Student: The target is a glutaredoxin-like protein from Bilateria: MLTLLPRLLHQTKNHHFLRRCCSQRPLPVLTLFTKDPCPLCDEAKEVLEPYKHKFVLQEVDISLPENSVWHDRYKYDIPVFHLNGQFLMMHRVNTNILEKGLAKAERQTTQ
The starting antibody Fv is: VH: QVQLVQSGAEVKKPGASVKVSCKAFGYSSNIPLIHWVRQAPGQGLEWVGWILSYDLLVNYAQKFQGRVTMTRDTSISTAYMELSRLRSDDTAVYYCARRVGRILGFAIWGQGTMVTVSS VL: DIQMTQSPSSVSASVGDRVTIACRASESINKDLNWYQQRPGKAPQLLIYAASRLQSGVPSRFSGSGSGTDFTLTINSLQPEDFATYYCQQDWDLPFTFGGGTKLEIK

Here is the predicted structure of the unmutated complex.
Amino acid sequence: MLTLLPRLLHQTKNHHFLRRCCSQRPLPVLTLFTKDPCPLCDEAKEVLEPYKHKFVLQEVDISLPENSVWHDRYKYDIPVFHLNGQFLMMHRVNTNILEKGLAKAERQTTQ
Amino acid sequence: QVQLVQSGAEVKKPGASVKVSCKAFGYSSNIPLIHWVRQAPGQGLEWVGWILSYDLLVNYAQKFQGRVTMTRDTSISTAYMELSRLRSDDTAVYYCARRVGRILGFAIWGQGTMVTVSS
Amino acid sequence: DIQMTQSPSSVSASVGDRVTIACRASESINKDLNWYQQRPGKAPQLLIYAASRLQSGVPSRFSGSGSGTDFTLTINSLQPEDFATYYCQQDWDLPFTFGGGTKLEIK
């Protein structure tokens, strides 16, 4: 009873339902194609820190045998970034391109 | 080492099309993202667009949208830029260029292809 | 589109001089600015990337500075081989755009 009453006051059905219904957006997947070592990839991850709440980071180590397709594709150009499986940028994080990509992905999930 | 070699000069009439090639040397399996830049005689540089070879993804400057088509043939490591419905102000040297790893500008350029549209 | 404005459009200078070329963006481009040298009849060559980073093989008399909207290329102790046209270029937003160029003539 005590737990239910405080929760109802702080988590009204209408408030929580509206927030869950209207604010539930699957975060886009930002894929970083990388290897070990990759100093530019490490620098890129530092630039990403302020944006980490806006995406799920997936790292793909192109040196692994299962990733040979990505190795052949990107070995001269890492770090490479895809957003939701589509090419976004390479060589570094461009925060303008990243922000526009994230905004576009957010609009597509709300439509 | 790594270099971009372009097709020879072209002379075209207004209304025709031109297809410029850019062959990439020093790559073992595929070509990189290739940018195209043009320069009219005595004028500055103008970015036309880029092609990413694997997904045939392209990005064109709005000025060229609908007239430019960028393609590639990965079996011969070659990128192409085709410009249609040519007019006299399309007369320019057309360059292919690329970025290389840590170098964030266009570190490698083709030698350029002069396209002349005679009126 | 981001407009890039270079000044001066041309400059004459003597060997040994210090030359400064300005580039202004119509909106902030952070440090996403490159400088190129183009000799007559040749393709452009990258000098500076990311506003201030010197390309490999470029003499240390070249330097770049700036952030936001205002950028500078400086050539210290000008040499005869430095006569050329210089272009700035932003890679902050598409379409990538170039400045109008600065022609450097050696007296």
């Amino acid at each position: 009873m005590l737990t239910l009453l405080p929760r109802l006051l702080h988590q009204t059905k209408n408030h929580h339902f509206l927030r869950r219904c209207c604010s539930q957006r699957p975060l886009p997947v930002l894929t970083l194609f990388t290897k070990d070592p990759c100093p530019l990839c490490d620098e890129a991850k530092e630039v990403l820190e302020p944006y980490k709440h806006k995406f799920v980071l997936q790292e793909v180590d192109i040196s692994l045998p299962e990733n040979s397709v990505w190795h052949d594709r990107y070995k001269y150009d890492i770090p490479v970034f895809h957003l939701n499986g589509q090419f976004l940028m390479m060589h570094r994080v461009n925060t303008n391109i990243l922000e526009k990509g994230l905004a576009k992905a957010e609009r597509q999930t709300t439509q | 080492q790594v270099q971009l070699v372009q097709s020879g000069a072209e002379v075209k009439k207004p209304g025709a099309s031109v297809k410029v090639s850019c062959k990439a040397f020093g790559y073992s399996s595929n070509i990189p993202l290739i940018h195209w830049v043009r320069q009219a005689p005595g004028q500055g540089l103008e970015w036309v667009g880029w092609i990413l070879s694997y997904d045939l993804l392209v990005n064109y400057a709005q000025k060229f949208q609908g007239r430019v088509t960028m393609t590639r043939d990965t079996s011969i490591s070659t990128a192409y830029m085709e410009l249609s419905r040519l007019r006299s102000d399309d007369t320019a040297v057309y360059y292919c260029a690329r970025r290389v790893g840590r170098i964030l500008g266009f570190a490698i350029w083709g030698q350029g292809t002069m396209v002349t549209v005679s009126s | 589109d981001i407009q890039m404005t270079q000044s001066p459009s041309s400059v004459s200078a003597s060997v040994g001089d210090r030359v400064t070329i300005a580039c202004r963006a119509s909106e902030s481009i952070n440090k996403d600015l490159n400088w190129y040298q183009q000799r007559p009849g040749k393709a452009p060559q990258l000098l500076i990337y990311a506003a201030s980073r010197l390309q490999s093989g470029v003499p240390s008399r070249f330097s770049g500075s700036g952030s936001g909207t205002d950028f500078t290329l400086t050539i210290n102790s000008l040499q005869p081989e430095d006569f050329a046209t210089y272009y700035c270029q932003q890679d902050w937003d598409l379409p990538f755009t170039f400045g109008g160029g600065t022609k450097l003539e050696i007296k």

Tutor: All structures and binding outcomes here are computational estimates, not measurements.

Student: Numbering each chain sequentially, what does H:S29D+H:L33N do?

Tutor: In CDR-H1, H:Ser29 grazes Asp72 and Lys75, and H:Leu33 rests against Phe87; unprefixed residues are the target's. The pair is predicted to be harmless, and the parent stays. H:Asp29 forms a salt bridge with Lys75, while H:Asn33 only brushes Asp77 and Met90, so gain and loss may cancel.

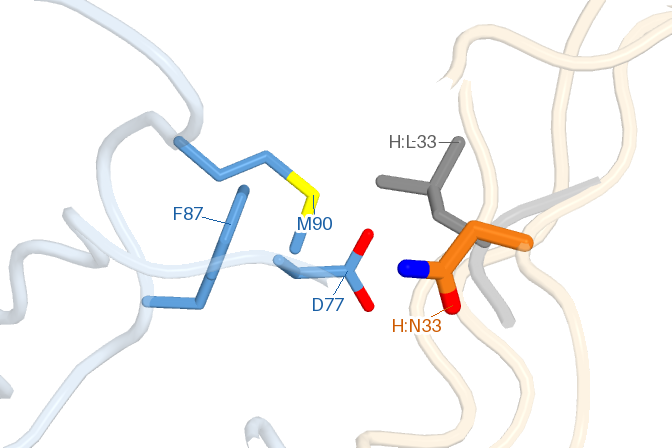
H:L33N near Asp77, Phe87 and Met90, with the old side chain gray, the new orange and target residues blue. Dashes in these pictures mark polar contacts in a single prediction; the discussion ignores those that don't recur across predictions.

Student: And H:L104N?

Tutor: H:Leu104 in CDR-H3 lies against Arg92. The variant scores far below the parent. No reliable binding pose emerges; asparagine probably cannot replace leucine's nonpolar contact with the arginine side chain.

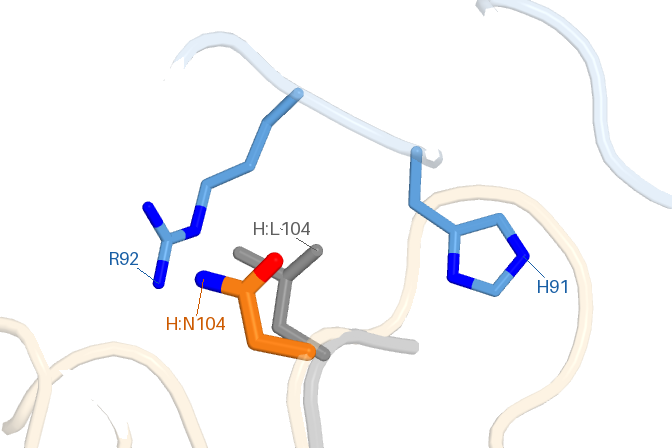
H:L104N overlaid on the parent's pose, beside His91 and Arg92.

Student: What about H:L52P+L:W92Y?

Tutor: H:Leu52 in CDR-H2 contacts Phe87. L:Trp92 in CDR-L3 leans on Asn96 and makes backbone hydrogen bonds to Asn94 and Asn96. The calculation strongly disfavors the pair and cannot place it confidently. Proline may distort its loop, or tyrosine may cover too little surface.

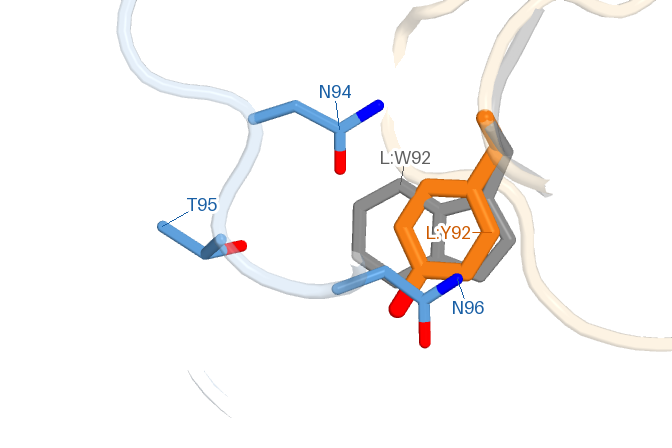
L:W92Y overlaid on the parent's pose, beside Asn94, Thr95 and Asn96.

Student: How does H:R102P fare?

Tutor: H:Arg102 in CDR-H3 sits against Leu40. The mutation is predicted to improve binding greatly and is carried forward. Proline keeps that contact, and H:Arg99 gains a hydrogen bond to His91. The ring plausibly steadies the loop and suits a leucine neighbor better than a charge does.

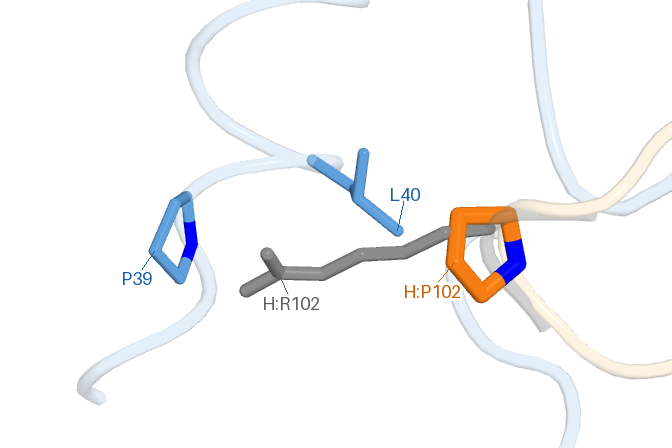
H:R102P beside Pro39 and Leu40.

Student: And H:P32A+H:L57V?

Tutor: H:Pro32 skims Arg73 and Asp77, and H:Leu57 contacts Phe87. This variant scores above the parent and replaces it. Alanine just reaches Asp77, while valine makes no lasting contact, so the contacts don't explain the gain.

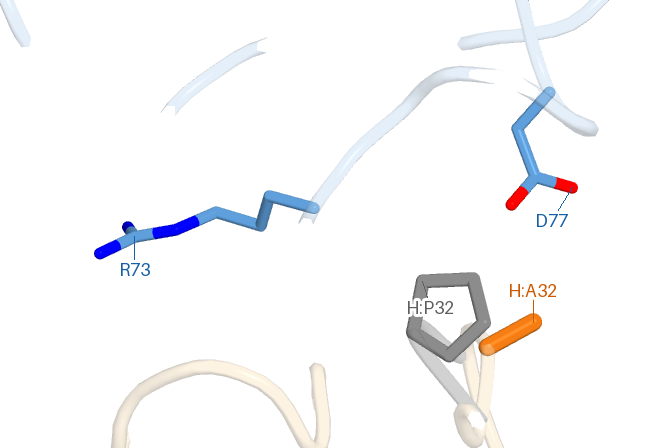
H:P32A beside Arg73 and Asp77.

Student: What happens with H:L104I+L:W92T?

Tutor: The old side chains cover Arg92 and Asn96, respectively. A much weaker binder is expected. Isoleucine still meets Arg92. Threonine keeps the backbone bonds and adds a hydrogen bond to Asn96, while L:Asp93 loses its own. Losing tryptophan's broad ring may be costly, though isoleucine's different branching could also matter.

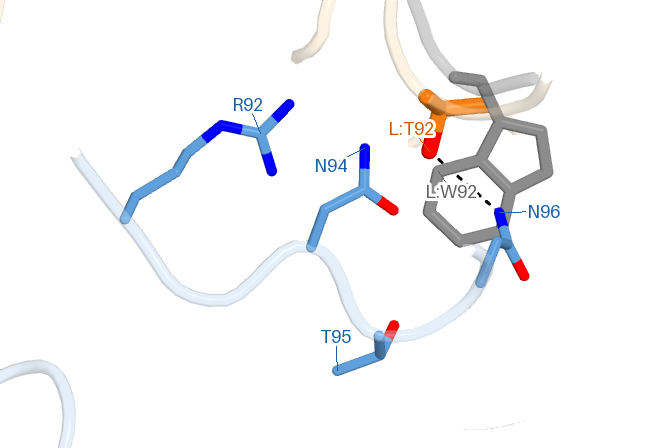
L:W92T beside Arg92, Asn94 and Asn96.

Student: And H:A32N+H:W50L?

Tutor: H:Ala32 lightly touches Asp77, and H:Trp50 in CDR-H2 presses on Phe87. Together the mutations are predicted to be very harmful. Hydrogen bonds form from H:Asn32 to Asp77 and H:Asp55 to Tyr74, but H:Leu50 has no stable contact. The lost aromatic packing may outweigh those polar gains.

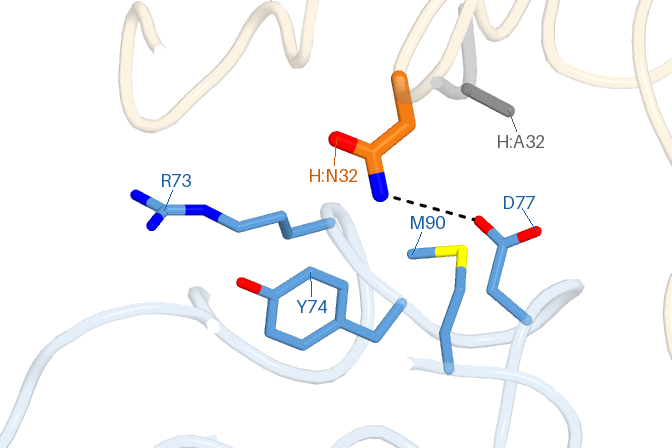
H:A32N among Arg73, Tyr74, Asp77 and Met90.

Student: What of H:N30R+L:D91E?

Tutor: H:Asn30 hydrogen-bonds to Asp72's backbone, and L:Asp91 makes a backbone hydrogen bond to Asn94. The calculation favors this variant, which becomes the parent. H:Arg30 merely skims Asp72, Arg73, Lys75 and Tyr76, while L:Glu91 adds a backbone bond to Arg92. H:Leu33 now packs against Phe87, H:Tyr54 against Tyr74 and H:Pro102 against His91. That suggests a closer overall fit, creditable to neither mutation alone.

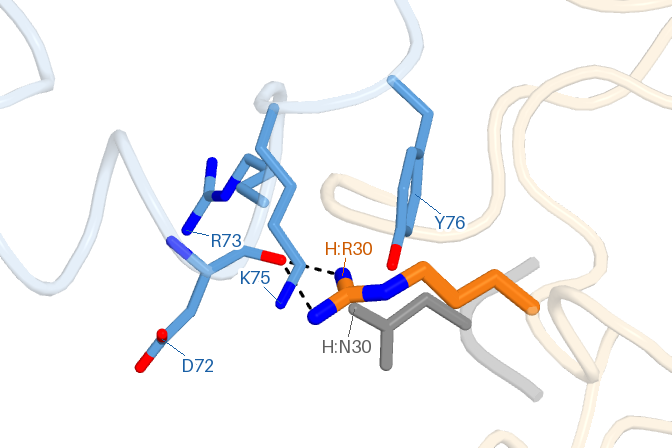
H:N30R near Asp72, Arg73, Lys75 and Tyr76.

Student: And H:A32V+H:L33D?

Tutor: H:Ala32 grazes Asp77, and H:Leu33 nestles against Phe87 and Met90. Predicted binding is severely impaired. Valine packs against Asp77, and aspartate retains only Met90. H:Asp55 gains contacts with Tyr74 and Phe87, but H:Ser28 leaves Tyr76, and H:Tyr54 loses its Arg73 backbone bond and Tyr74 contact. A charge on this nonpolar patch is a likely cause.

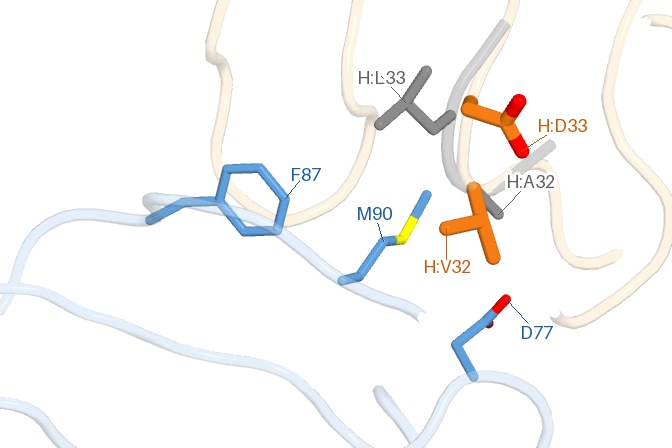
H:A32V+H:L33D beside Asp77, Phe87 and Met90.

Student: How about L:W92Y+L:D93N?

Tutor: L:Trp92 engages Asn94 and Asn96. L:Asp93 touches and hydrogen-bonds to Asn96, and forms a salt bridge with Lys100. The variant scores far below the parent, without a dependable pose. Removing the charge facing Lys100 could contribute, as could shrinking the ring.

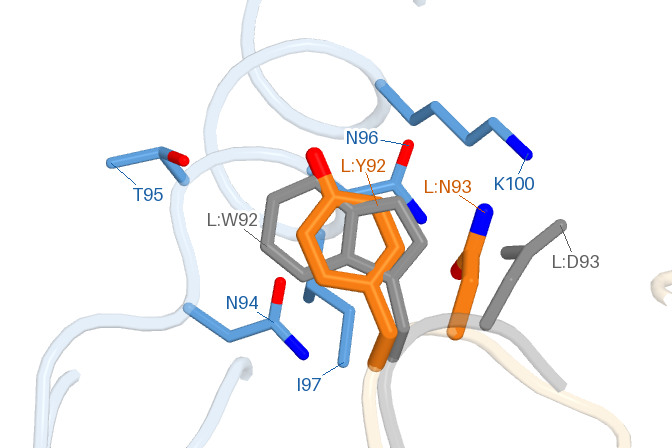
L:W92Y+L:D93N overlaid on the parent's pose, near Asn94, Asn96 and Lys100.

Student: And H:L52V+H:S53L?

Tutor: H:Leu52 meets Phe87, while H:Ser53 has no consistent partner. The variant scores about level with the parent, which is retained. Valine still reaches Phe87, and H:Leu53 remains unengaged. H:Ala32 and H:Asp55 gain contacts as H:Ser28 and H:Tyr54 lose some. A smaller hydrophobic residue apparently suffices at H:52.

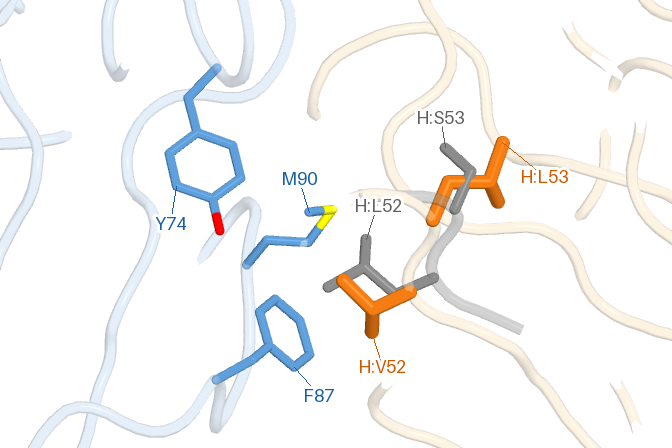
H:L52V+H:S53L near Tyr74, Phe87 and Met90.

Student: What does H:L52S do?

Tutor: It replaces that same leucine on Phe87 and is expected to give a far weaker binder. The pose becomes uncertain. Since valine is tolerated, serine is probably too small and polar for the phenyl ring.

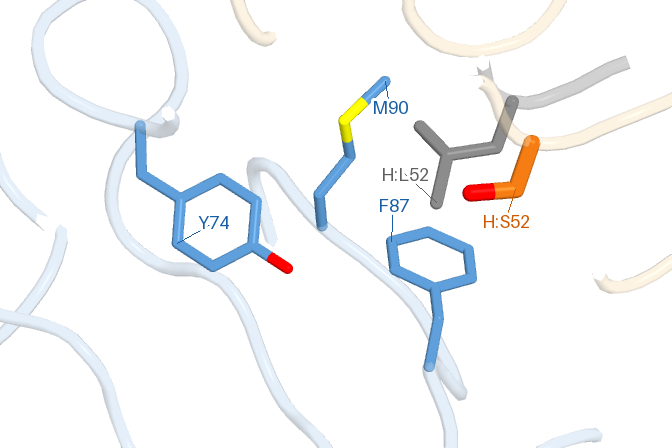
H:L52S overlaid on the parent's pose, near Tyr74, Phe87 and Met90.

Student: And H:Y54F?

Tutor: H:Tyr54 in CDR-H2 lies along Arg73 and Tyr74 and hydrogen-bonds to Arg73's backbone. The mutation is predicted to be harmless but isn't kept. Phenylalanine retains only the Arg73 packing, and H:Leu33 slips off Phe87. The hydroxyl seems dispensable.

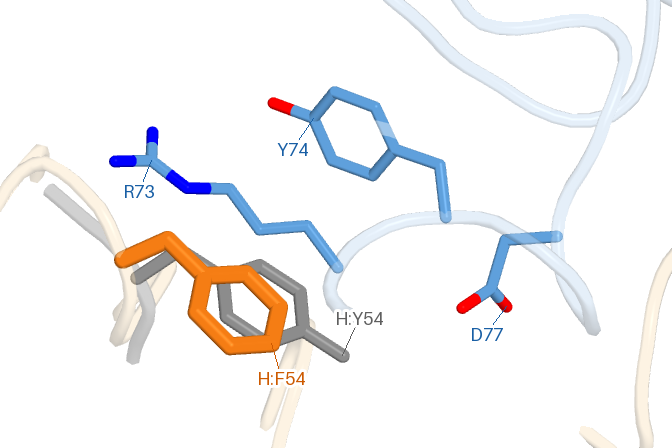
H:Y54F beside Arg73, Tyr74 and Asp77.

Student: What about H:Y54W+L:D32L?

Tutor: H:Tyr54 contacts Arg73 and Tyr74, while L:Asp32 in CDR-L1 forms a salt bridge with Arg92. The calculation heavily disfavors the pair and yields no trustworthy pose. Leucine cannot supply that bridge, and tryptophan might crowd its site.

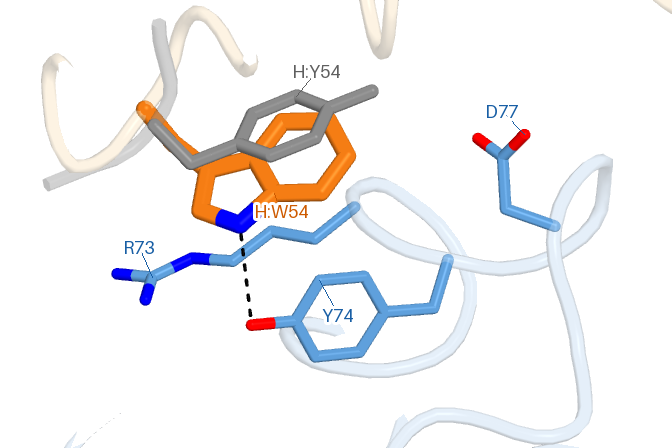
H:Y54W overlaid on the parent's pose, beside Arg73, Tyr74 and Asp77.

Student: And H:Y54E+H:G101M?

Tutor: Besides that tyrosine, this changes H:Gly101 in CDR-H3, which makes a backbone hydrogen bond to His91. Predicted binding hardly moves, so the parent stays. Glutamate rests on Arg73 and methionine on His91, while H:Pro102 loses Leu40 and His91, and H:Leu33 loses Phe87. The new packing may offset those losses.

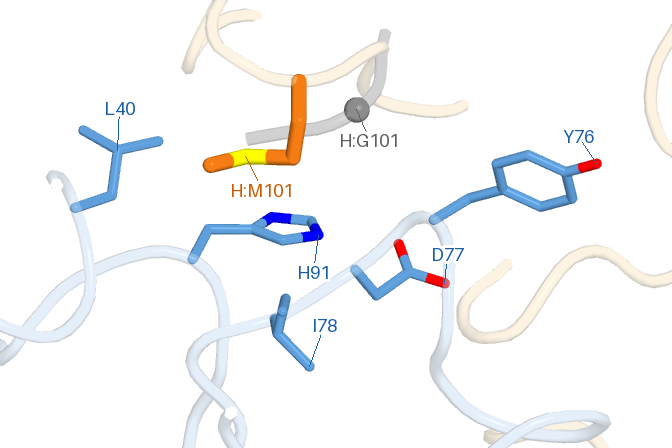
H:G101M near Leu40, Tyr76, Ile78 and His91.

Student: How does H:R30H+H:L52R fare?

Tutor: H:Arg30 brushes Asp72, Arg73, Lys75 and Tyr76, and H:Leu52 sits on Phe87. The pair is predicted to impair binding sharply, and its placement is unresolved. A bulky charge against Phe87 is the likelier cause, although histidine isn't tested separately.

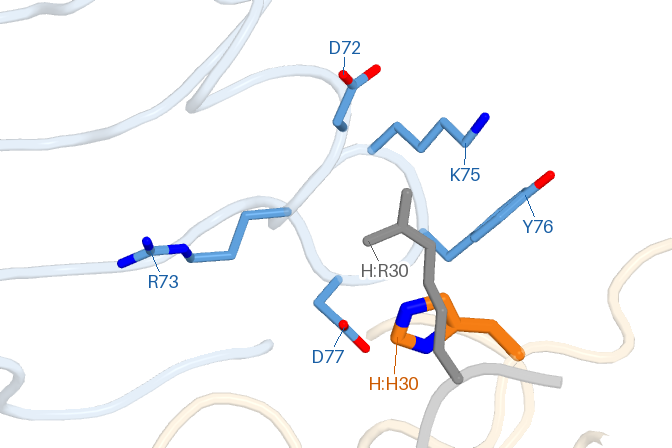
H:R30H overlaid on the parent's pose, near Asp72, Arg73, Lys75 and Tyr76.

Student: And L:D32I?

Tutor: L:Asp32 pairs with Arg92's positive charge. This variant scores far below the parent. Isoleucine touches Arg92 without a salt bridge, H:Tyr27 leaves Tyr76, and His91 loses its hydrogen bond with H:Arg99 and packing with H:Pro102. Nonpolar contact apparently cannot substitute for charge pairing here.

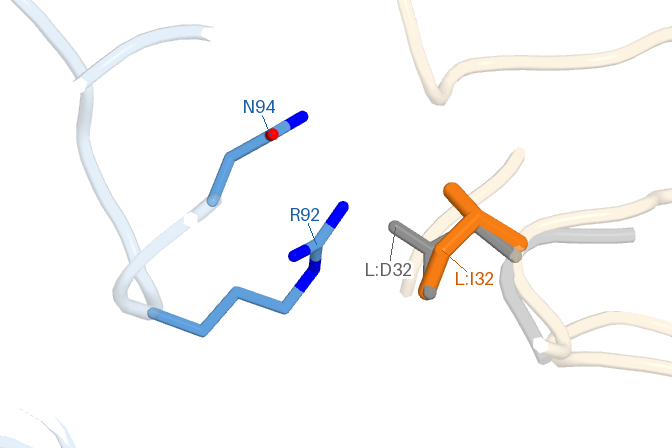
L:D32I beside Arg92 and Asn94.

Student: Which design ranks highest overall?

Tutor: The one carrying H:N30R+H:P32A+H:L57V+H:R102P+L:D91E. It has a confidently modelled interface and is expected to be a much stronger binder than the start: VH: QVQLVQSGAEVKKPGASVKVSCKAFGYSSRIALIHWVRQAPGQGLEWVGWILSYDLVVNYAQKFQGRVTMTRDTSISTAYMELSRLRSDDTAVYYCARRVGPILGFAIWGQGTMVTVSS VL: DIQMTQSPSSVSASVGDRVTIACRASESINKDLNWYQQRPGKAPQLLIYAASRLQSGVPSRFSGSGSGTDFTLTINSLQPEDFATYYCQQEWDLPFTFGGGTKLEIK

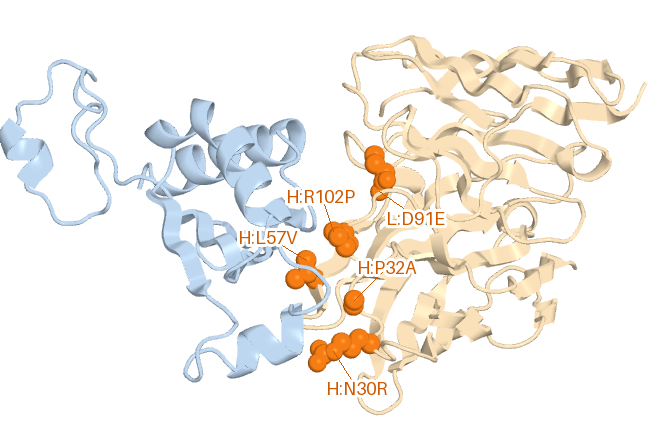
The whole final complex, with the target pale blue, the binder pale orange and side chains differing from the start as orange spheres.

Student: So what does this target want from a binder?

Tutor: Around Arg92, the predictions favor a negative charge at L:32 and leucine at H:104. Against Leu40 and His91, they prefer proline to arginine at H:102. Phe87 calls for a hydrophobic residue at H:52, either leucine or valine. Single mutations support the importance of each of these positions.

Paired mutations suggest, less firmly, keeping aromatic H:Trp50 on Phe87, an uncharged residue at H:33 near Phe87 and Met90, broad L:Trp92 on Asn96, and acidic L:Asp93 facing Lys100. They also favor H:Ala32 with H:Val57, and H:Arg30 with L:Glu91. H:54 is more permissive, accepting phenylalanine or, alongside H:Met101, glutamate.

The predictions argue against small polar residues at H:52 or H:104, new charges facing Phe87, smaller replacements for either tryptophan, and removal of the acids opposite Arg92 and Lys100.